Scientist: The target is a DUF4251 domain-containing protein from Bacteroidota, possibly just one domain of it. Its sequence is MKTGILALITTAIVLSACSASSSTAKKEKNAAAFEQTASLIENGNYLFTVRSASPSGGKTIQITSEYTLKASDGNFEAHLPYFGRAYSGGYGESQSVEFNGEPEDLEIARKENKNNISVSFTIKSGSDQYTVNLVVGASGYGTLTISNPKKQSITYYGLASELKD

Our starting design is an 86-residue helical minibinder: PDNLSLRELFEIIKRIVRAIRRSKDENERERLFQRLQFYREILKERFGQELVRDLSIDIEEVIYGDDPDAFEELEEFMEEELEESQ

In silico complex, binder last:
């Protein structure tokens, strides 16, 4: 005897389960992405590659050359273009933000309600001292704000990634 | 008068971000990025730098990233901020 007539299962229950499962899967994906990014930043071996910059109160400038902030083994190295008020002539300075050394007052904190992680520190470069704030989201995209008393502050937008050897 | 609500600012920003993502004209994209920056400066002045930094992370993902859900995530961020601003 053939049981070829199958009763169609009510799709309403299946759709409700699929909807709840889809929301749970998205939440798990986002949590995994955040954990991966937060671990990258906390381990202190990463590259932040900038794509654009906005001096405070200024225009956004697109960046097509490779400029970076690099963290490695307790050291922070930056080679970043500067487009703010001091770009036309500060004492002893080129058109850049450059530093390479150990940070002072390093703080790394997760903001779990926003799925981002922040890094803040100060660092010396010659006679300058920079205050640095990096915030990175679960996606790896982030904002890097750099200031000192001699220059208009500037925000860089970019992507955090693993270091390449 | 020139006192746009946070919701009105967010709606303007969403339109600009969507337009940037869709545009293939370099001059139009440049103008749209400058308009985006204009409204981000207003947000910073009125609502603080932390909001703008967090918002900009989601904006970058919409414009440059590959996640098809990025725009929905931007909208969810904005709704959460609107609820917190009460």
């Amino acid at each position: 005897m053939k049981t070829g007539i199958l009763a169609l299962i009510t799709t309403a229950i299946v759709l409700s389960a699929c909807s709840a499962s889809s929301s749970t899967a998205k939440k798990e994906k986002n949590a995994a992405a955040f954990e991966q990014t937060a671990s990258l930043i906390e381990n202190g071996n990463y590259l932040f590659t900038v794509r654009s910059a906005s001096p405070s109160g200024g225009k956004t400038i697109q960046i097509t050359s490779e400029y970076t902030l690099k963290a490695s083994d307790g050291n922070f190295e930056a080679h970043l273009p500067y487009f703010g008020r001091a770009y036309s002539g500060g004492y002893g300075e080129s058109q850049s933000v450059e530093f390479n050394g150990e940070p002072e007052d390093l703080e790394i904190a997760r903001k779990e309600n926003k799925n981002n992680i922040s890094v803040s520190f100060t660092i010396k470069s010659g006679s300058d001292q920079y205050t640095v704030n990096l915030v990175v989201g679960a996606s790896g995209y982030g904002t890097l704000t750099i200031s000192n008393p001699k220059k208009q502050s500037i925000t860089y937008y970019g992507l955090a990634s693993e270091l390449k050897d | 008068p020139d006192n746009l609500s946070l919701r009105e600012l967010f709606e303007i920003i969403k339109r600009i971000v969507r337009a940037i993502r869709r545009s293939k004209d370099e001059n139009e994209r440049e103008r749209l990025f400058q308009r985006l920056q204009f409204y981000r400066e207003i947000l910073k002045e009125r609502f603080g730098q932390e909001l703008v930094r967090d918002l900009s992370i989601d904006i970058e993902e919409v414009i440059y990233g590959d996640d098809p859900d990025a725009f929905e995530e931007l909208e969810e961020f904005m709704e959460e901020e609107l609820e917190e601003s009460q």

Where does it sit?

Colleague: Binder helix 2 lies along the target's S54–Q62 stretch, mostly loop. Helix 3 crosses strands bearing V135, Y141 and Y157, while helix 4 faces the target's K26 and K114. All structures and binding outcomes here are computed, not measured.

Scientist: Our reference is always the best design so far, initially the start. Binder Q34 touches target K59 and hydrogen-bonds to the target's T60 backbone. Our R40 rests on Y157, E41 bonds to the G57 backbone, and E50 pairs with K111. What happens with Q34E/R40K/E41K/E50R?

Colleague: Predicted binding gets much weaker. E34 pairs with K59 and K40 bonds to Y157, but K41 loses the backbone bond and R50 sits near target K114. Positive charge probably suits this lysine-rich surface poorly, though no edit is isolated.

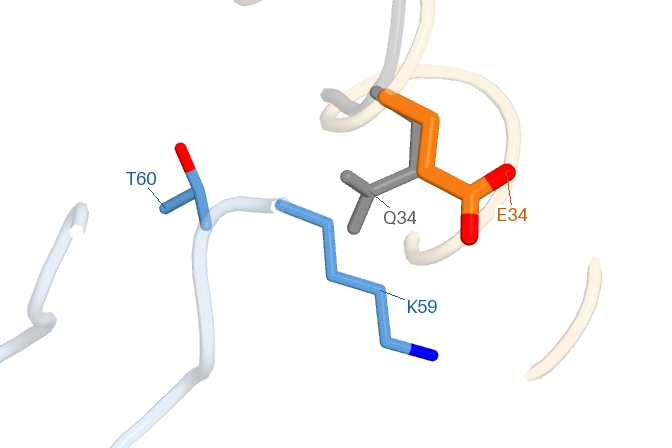
Q34E beside target K59 and T60, with the old side chain gray, the new one orange and target residues blue. Here and below, any dashes link polar atoms that lie close in one sampled model; a bond that most other predictions lack is treated as absent in the text.

Scientist: Binder E61 lies against target S139 and Y141. Is E61P a downgrade?

Colleague: No, a predicted upgrade, and our new reference. Proline keeps both contacts, while binder I57 loses some packing. The contacts don't explain the gain, especially as proline usually strains helices.

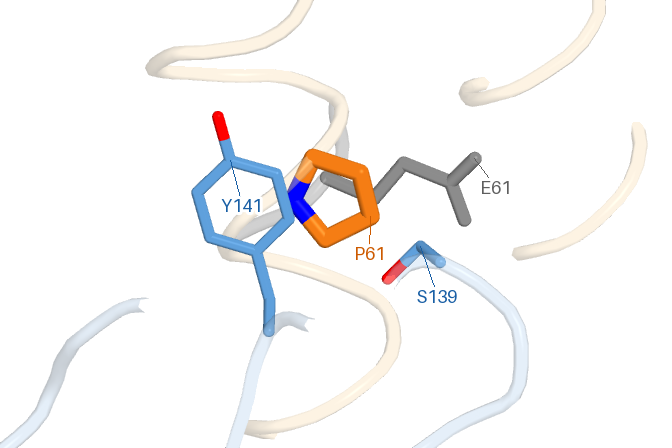
E61P beside target S139 and Y141.

Scientist: Back to binder Q34, against target K59 and T60. Does Q34L reduce affinity?

Colleague: Yes, predicted affinity falls. Leucine still touches K59 but cannot make the side-chain hydrogen bond, and our E41 loses its bond to G57. A greasy side chain may fit this polar edge badly.

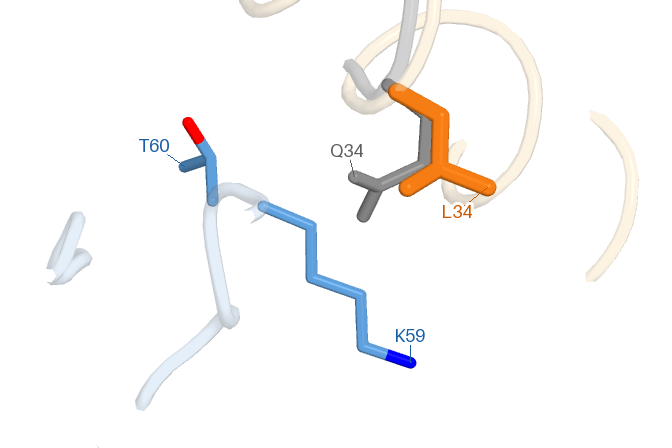
Q34L beside target K59 and T60.

Scientist: Take that edit with tyrosines replacing our R40, on target Y157, and E50, paired with K111. Gain, loss or no change from Q34L/R40Y/E50Y?

Colleague: A large predicted loss. No reliable bound arrangement emerges, so there are no new contacts to interpret.

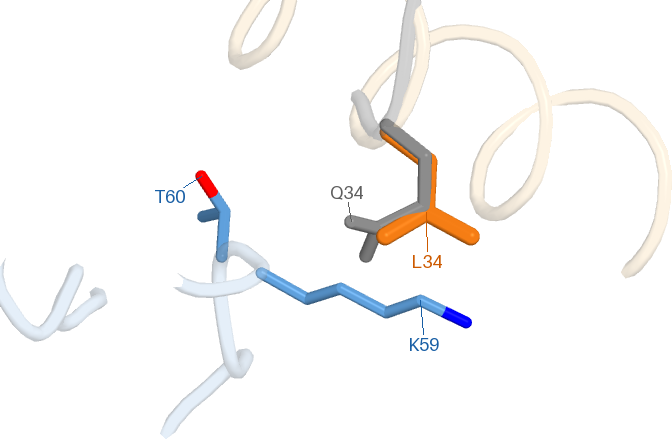
Q34L overlaid on the reference's pose, near target K59 and T60.

Scientist: Binder E30 grazes target T60, Q34 bonds to that residue's backbone, and our E60 lies on Y141 and Y157. How would you describe the impact of E30Q/Q34N/E60T?

Colleague: Positive in the predictions, so this becomes the reference. Q30 now bonds to the target's T60 backbone, N34 touches K59, and our new T60 keeps Y141. Binder Y64 also gains a bond to S52. Neutral polar groups may suit these spots, but the edits share the credit.

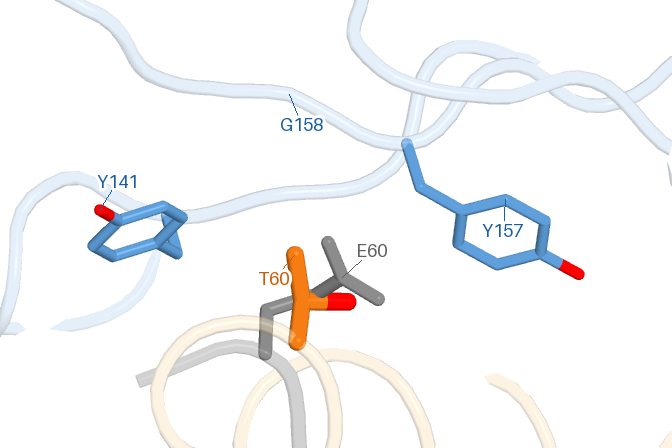
E60T near target Y141, Y157 and G158.

Scientist: Our F33 covers target T60 and Q62, and N34 touches K59. Our R53 lies on V135 and T143, near K111, and I57 on V135 and G142. What happens with F33E/N34H/R53A/I57N?

Colleague: Predicted binding is roughly unchanged, and the reference stays. E33 bonds to Q62, H34 and A53 keep their packing, and N57 bonds to N116, T143 and the V135 backbone. However, our Q30 and E41 lose their backbone bonds, so gains and losses may cancel.

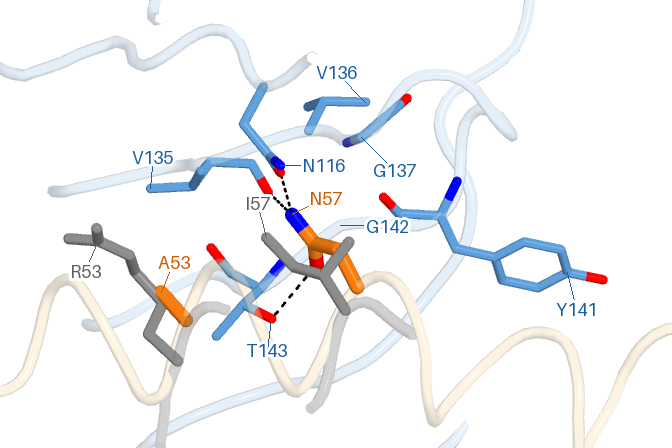
I57N and R53A near target N116, V135, G142 and T143.

Scientist: Binder Q37 hydrogen-bonds to target S54. Should we consider Q37H a downgrade?

Colleague: Yes, a predicted downgrade. Histidine bonds to the P55 and G58 backbones instead, and our E41 loses G57. The ring may change how helix 2 meets the loop.

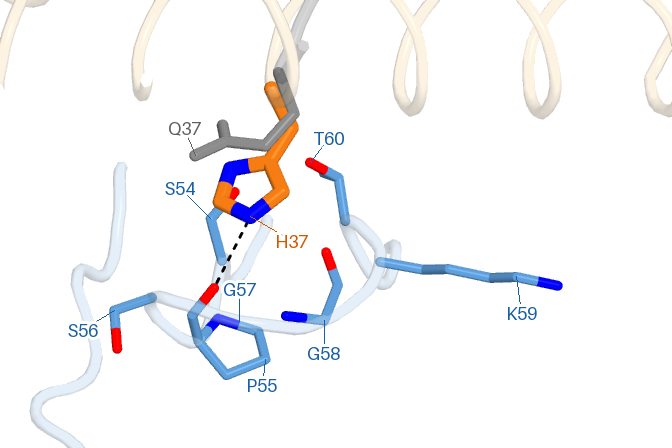
Q37H beside the target's S54–T60 stretch.

Scientist: Our F33 covers target T60 and Q62, and R53 and I57 share V135. Our Y64 rests on R51 and bonds to S52 and Q62. Does F33E/R53V/I57Y/Y64E reduce affinity?

Colleague: Yes, predicted affinity drops sharply, and the complex cannot be placed with confidence. Crowding at 57 or losing the ring at 64 could contribute, but that is conjecture.

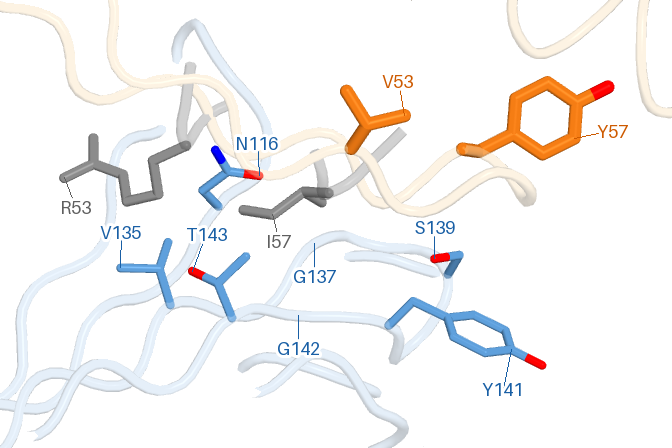
I57Y and R53V overlaid on the reference's pose, near target V135, Y141 and T143.

Scientist: Binder R22 has no lasting contact. F33 touches target T60 and Q62, I57 touches V135 and G142, and P61 touches Y141. Gain, loss or no change from R22E/F33L/I57V/P61A?

Colleague: A predicted gain, and we carry all four forward. E22 stays off the interface, L33 keeps both partners, V57 keeps V135, and A61 keeps Y141. Our Q30 adds a bond to Q62, and N34 one to the target's T60 backbone. Compact side chains and a helix-friendly alanine may seat the binder better.

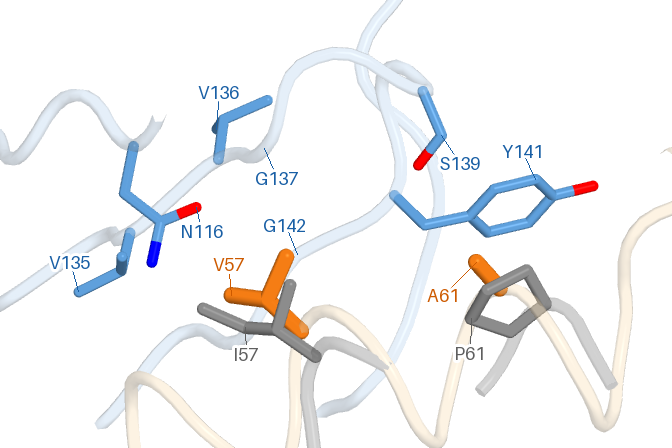
I57V and P61A near target V135, S139 and Y141.

Scientist: Our R40 bonds to target Y157, E41 to G57, and D54 to K111 and N116. Our Y64 engages R51, S52 and Y141. What is the impact of R40H/E41N/D54Q/Y64A?

Colleague: Strongly negative, by prediction. H40, N41 and Q54 only skim their partners, and A64 retains just Y141. Weakening several anchors together probably outweighs our D66's new bond to Y141.

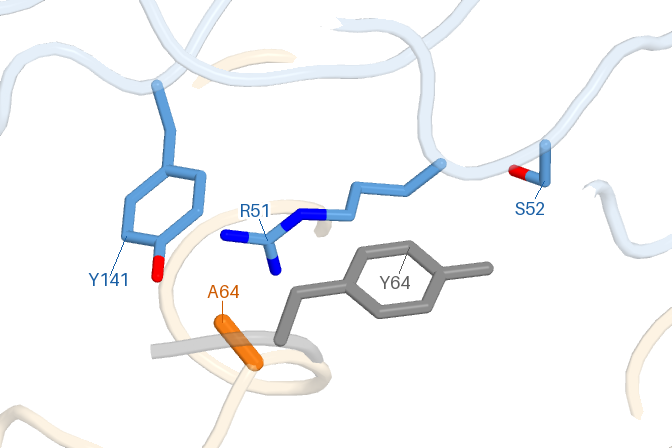
Y64A near target R51, S52 and Y141.

Scientist: Binder E41 bonds to the target's G57 backbone, while E72 and E76 pair with target K26. What happens with E41D/E72D/E76K?

Colleague: Little changes in predicted binding, so we keep the reference. D41 preserves the bond, but both salt bridges go. Those may be dispensable, or offset by our Q37's new bond to Y157.

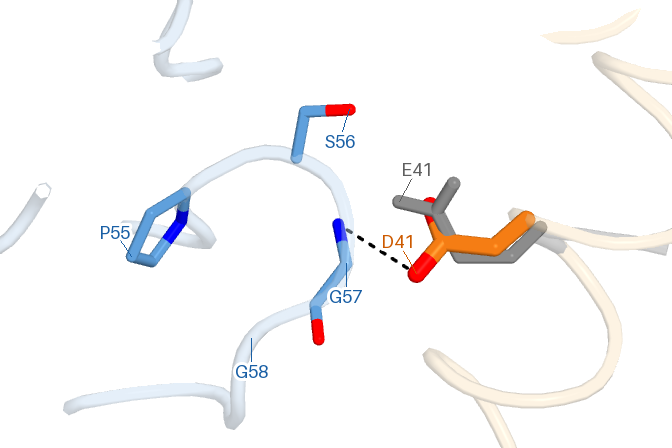
E41D beside the target's P55–G58 stretch.

Scientist: Our L33 touches target T60 and Q62, Q37 bonds to S54, E41 to G57, and E50 pairs with K111. Is L33I/Q37Y/E41R/E50T a downgrade?

Colleague: Yes, a large predicted one. Y37 reaches the loop backbone, but I33 loses Q62, R41 disengages and T50 scarcely reaches K111. Removing both acids is a plausible cause.

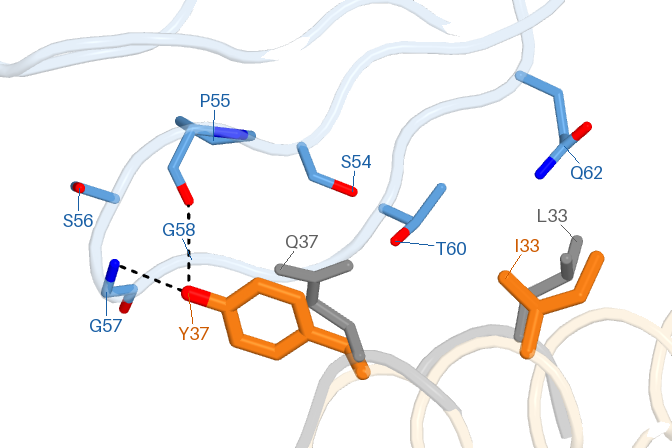
Q37Y and L33I near target S54, P55, G57, T60 and Q62.

Scientist: Binder N34 contacts target K59 and T60. Our own T60 sits on Y141 and Y157, and E80 brushes N113. Does N34E/T60Q/E80D reduce affinity?

Colleague: Yes, modelled affinity decreases. Q60 adds bonds to the G142 and G158 backbones, but D80 touches nothing steadily, and E34, Q30 and L33 lose their hold on target T60. Loosening helix 2 may cost more than helix 3 gains.

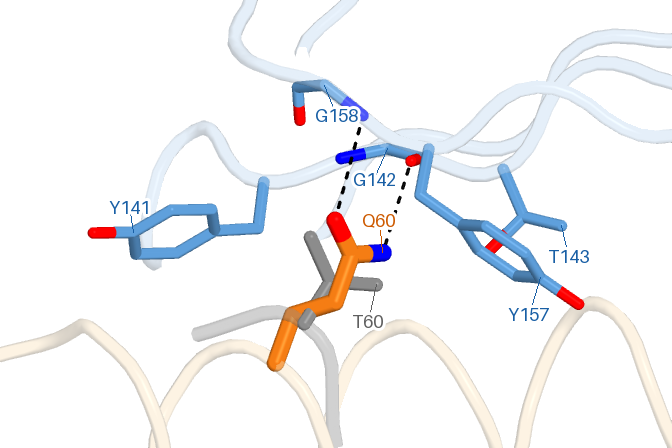
T60Q near target Y141, G142, Y157 and G158.

Scientist: Our Q37 bonds to target S54, E50 pairs with K111, and our T60 rests on Y141 and Y157. Gain, loss or no change from Q37R/E50H/T60E?

Colleague: A heavy predicted loss. E60 keeps both tyrosines, but R37 moves to the P55 and G58 backbones, H50 loses K111, and our Q30 loses its bonds. Lost charge pairing and a disturbed loop interface could both contribute.

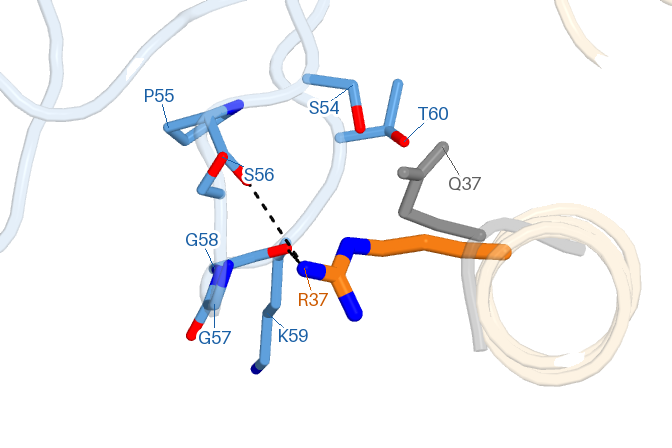
Q37R beside the target's S54–T60 stretch.

Scientist: Binder E26 has no regular partner, R40 holds target Y157, E41 holds G57, and E84 pairs with K114. How would you describe the impact of E26K/R40N/E41Q/E84M?

Colleague: Negative, as modelled. Our K26 and N40 make no lasting contact, Q41 and M84 only graze the target, and Q37 loses S54. Asparagine is probably too short for Y157, and methionine cannot form a salt bridge.

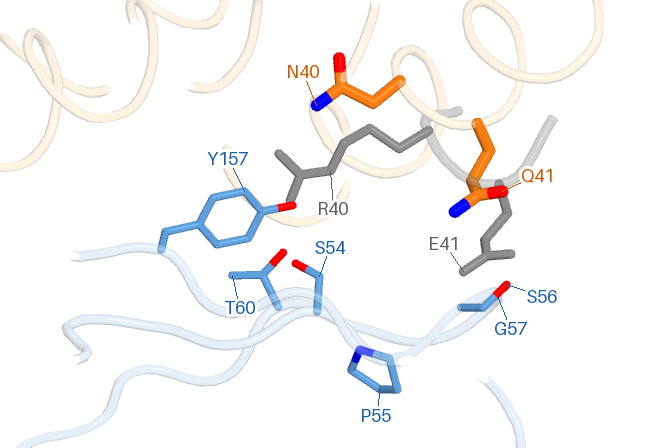
E41Q and R40N near target S56, G57 and Y157.

Scientist: Our L33 touches target T60 and Q62, E41 bonds to G57, D54 to K111 and N116, and our T60 lies on both tyrosines. What happens with L33H/E41Q/D54F/T60W?

Colleague: Predicted binding weakens greatly. H33 keeps its partners, but Q41 disengages, W60 loses Y141, and F54 merely packs against K111, N116 and V135. Bulk seems a poor substitute for polar pairing here.

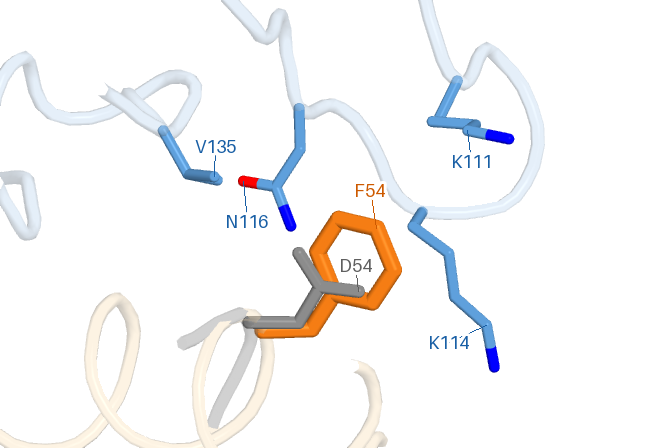
D54F near target K111, K114, N116 and V135.

Scientist: Binder Q37 bonds to target S54, our S56 touches Y157, and E73 engages target K26 and N30. Is Q37M/S56Y/E73Y a downgrade?

Colleague: Yes, a predicted downgrade. M37 touches S54 without bonding, and Y73 trades its salt bridge for packing and a backbone bond. Y56 lies on Y157 while our R40 stops packing there, suggesting competition for that ring.

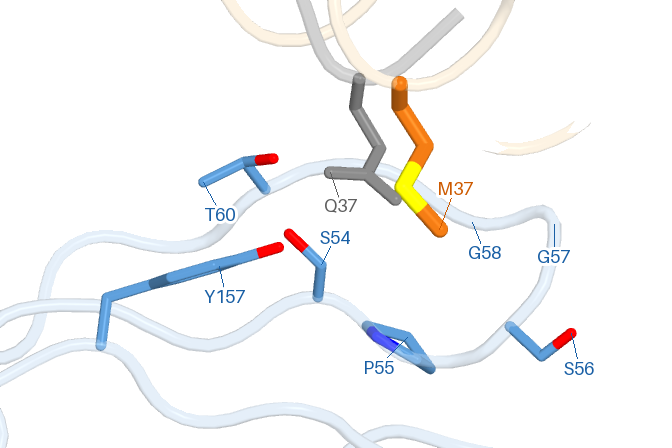
Q37M near target S54, G57 and Y157.

Scientist: Binder T60 touches target Y141 and Y157. Does T60A reduce affinity?

Colleague: Yes, computed affinity decreases. Alanine keeps only Y157, and our Q37 and E41 switch loop partners. It is probably too small to span both rings.

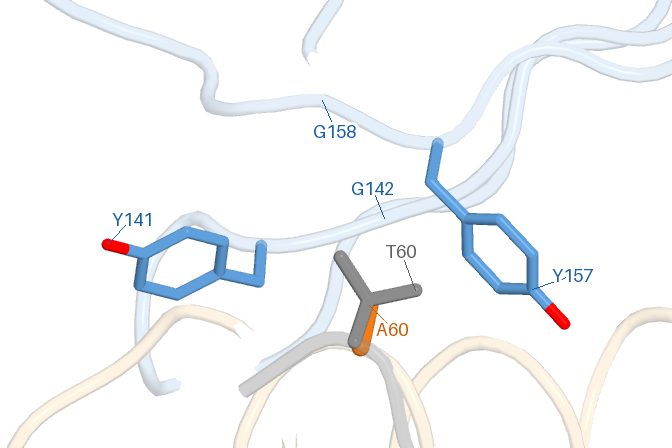
T60A near target Y141 and Y157.

Scientist: Which design comes out best overall?

Colleague: The one carrying R22E/E30Q/F33L/Q34N/I57V/E60T/E61A. It is predicted to bind far better than the start, with a confidently modelled interface: PDNLSLRELFEIIKRIVRAIRESKDENERQRLLNRLQFYREILKERFGQELVRDLSVDITAVIYGDDPDAFEELEEFMEEELEESQ

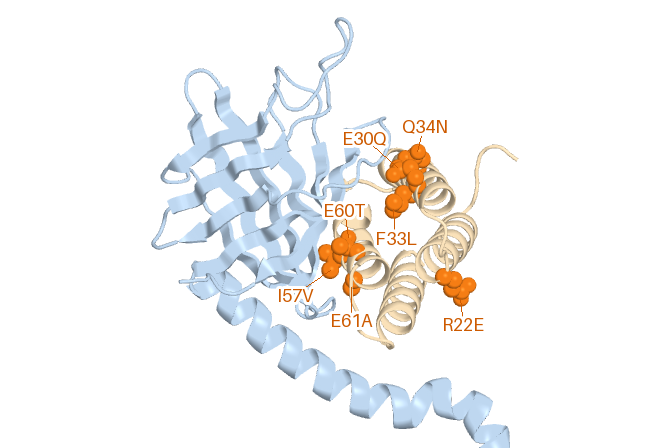
The final complex, target pale blue and binder pale orange, with side chains that differ from the start as orange spheres.

Scientist: So what does this target want from a binder?

Colleague: On helix 2, the predictions favor neutral amides at 30, 34 and 37 and an acid at 41 to hydrogen-bond along the target's S54–Q62 stretch, with leucine at 33 and arginine at 40 reaching Y157. On helix 3, they favor acids at 50 and 54 facing K111, compact V57, T60 and A61 over V135 and the target tyrosines, and Y64 against R51 and S52. Helix 4's acids meet target lysines, though those at 72 and 76 look negotiable.

They disfavor leucine at 34, histidine at 37 and alanine at 60, each tested alone. With less certainty, since these edits came in groups, they also argue against positive charge at 41 or 50 and large aromatics at 54, 56, 57 or 60.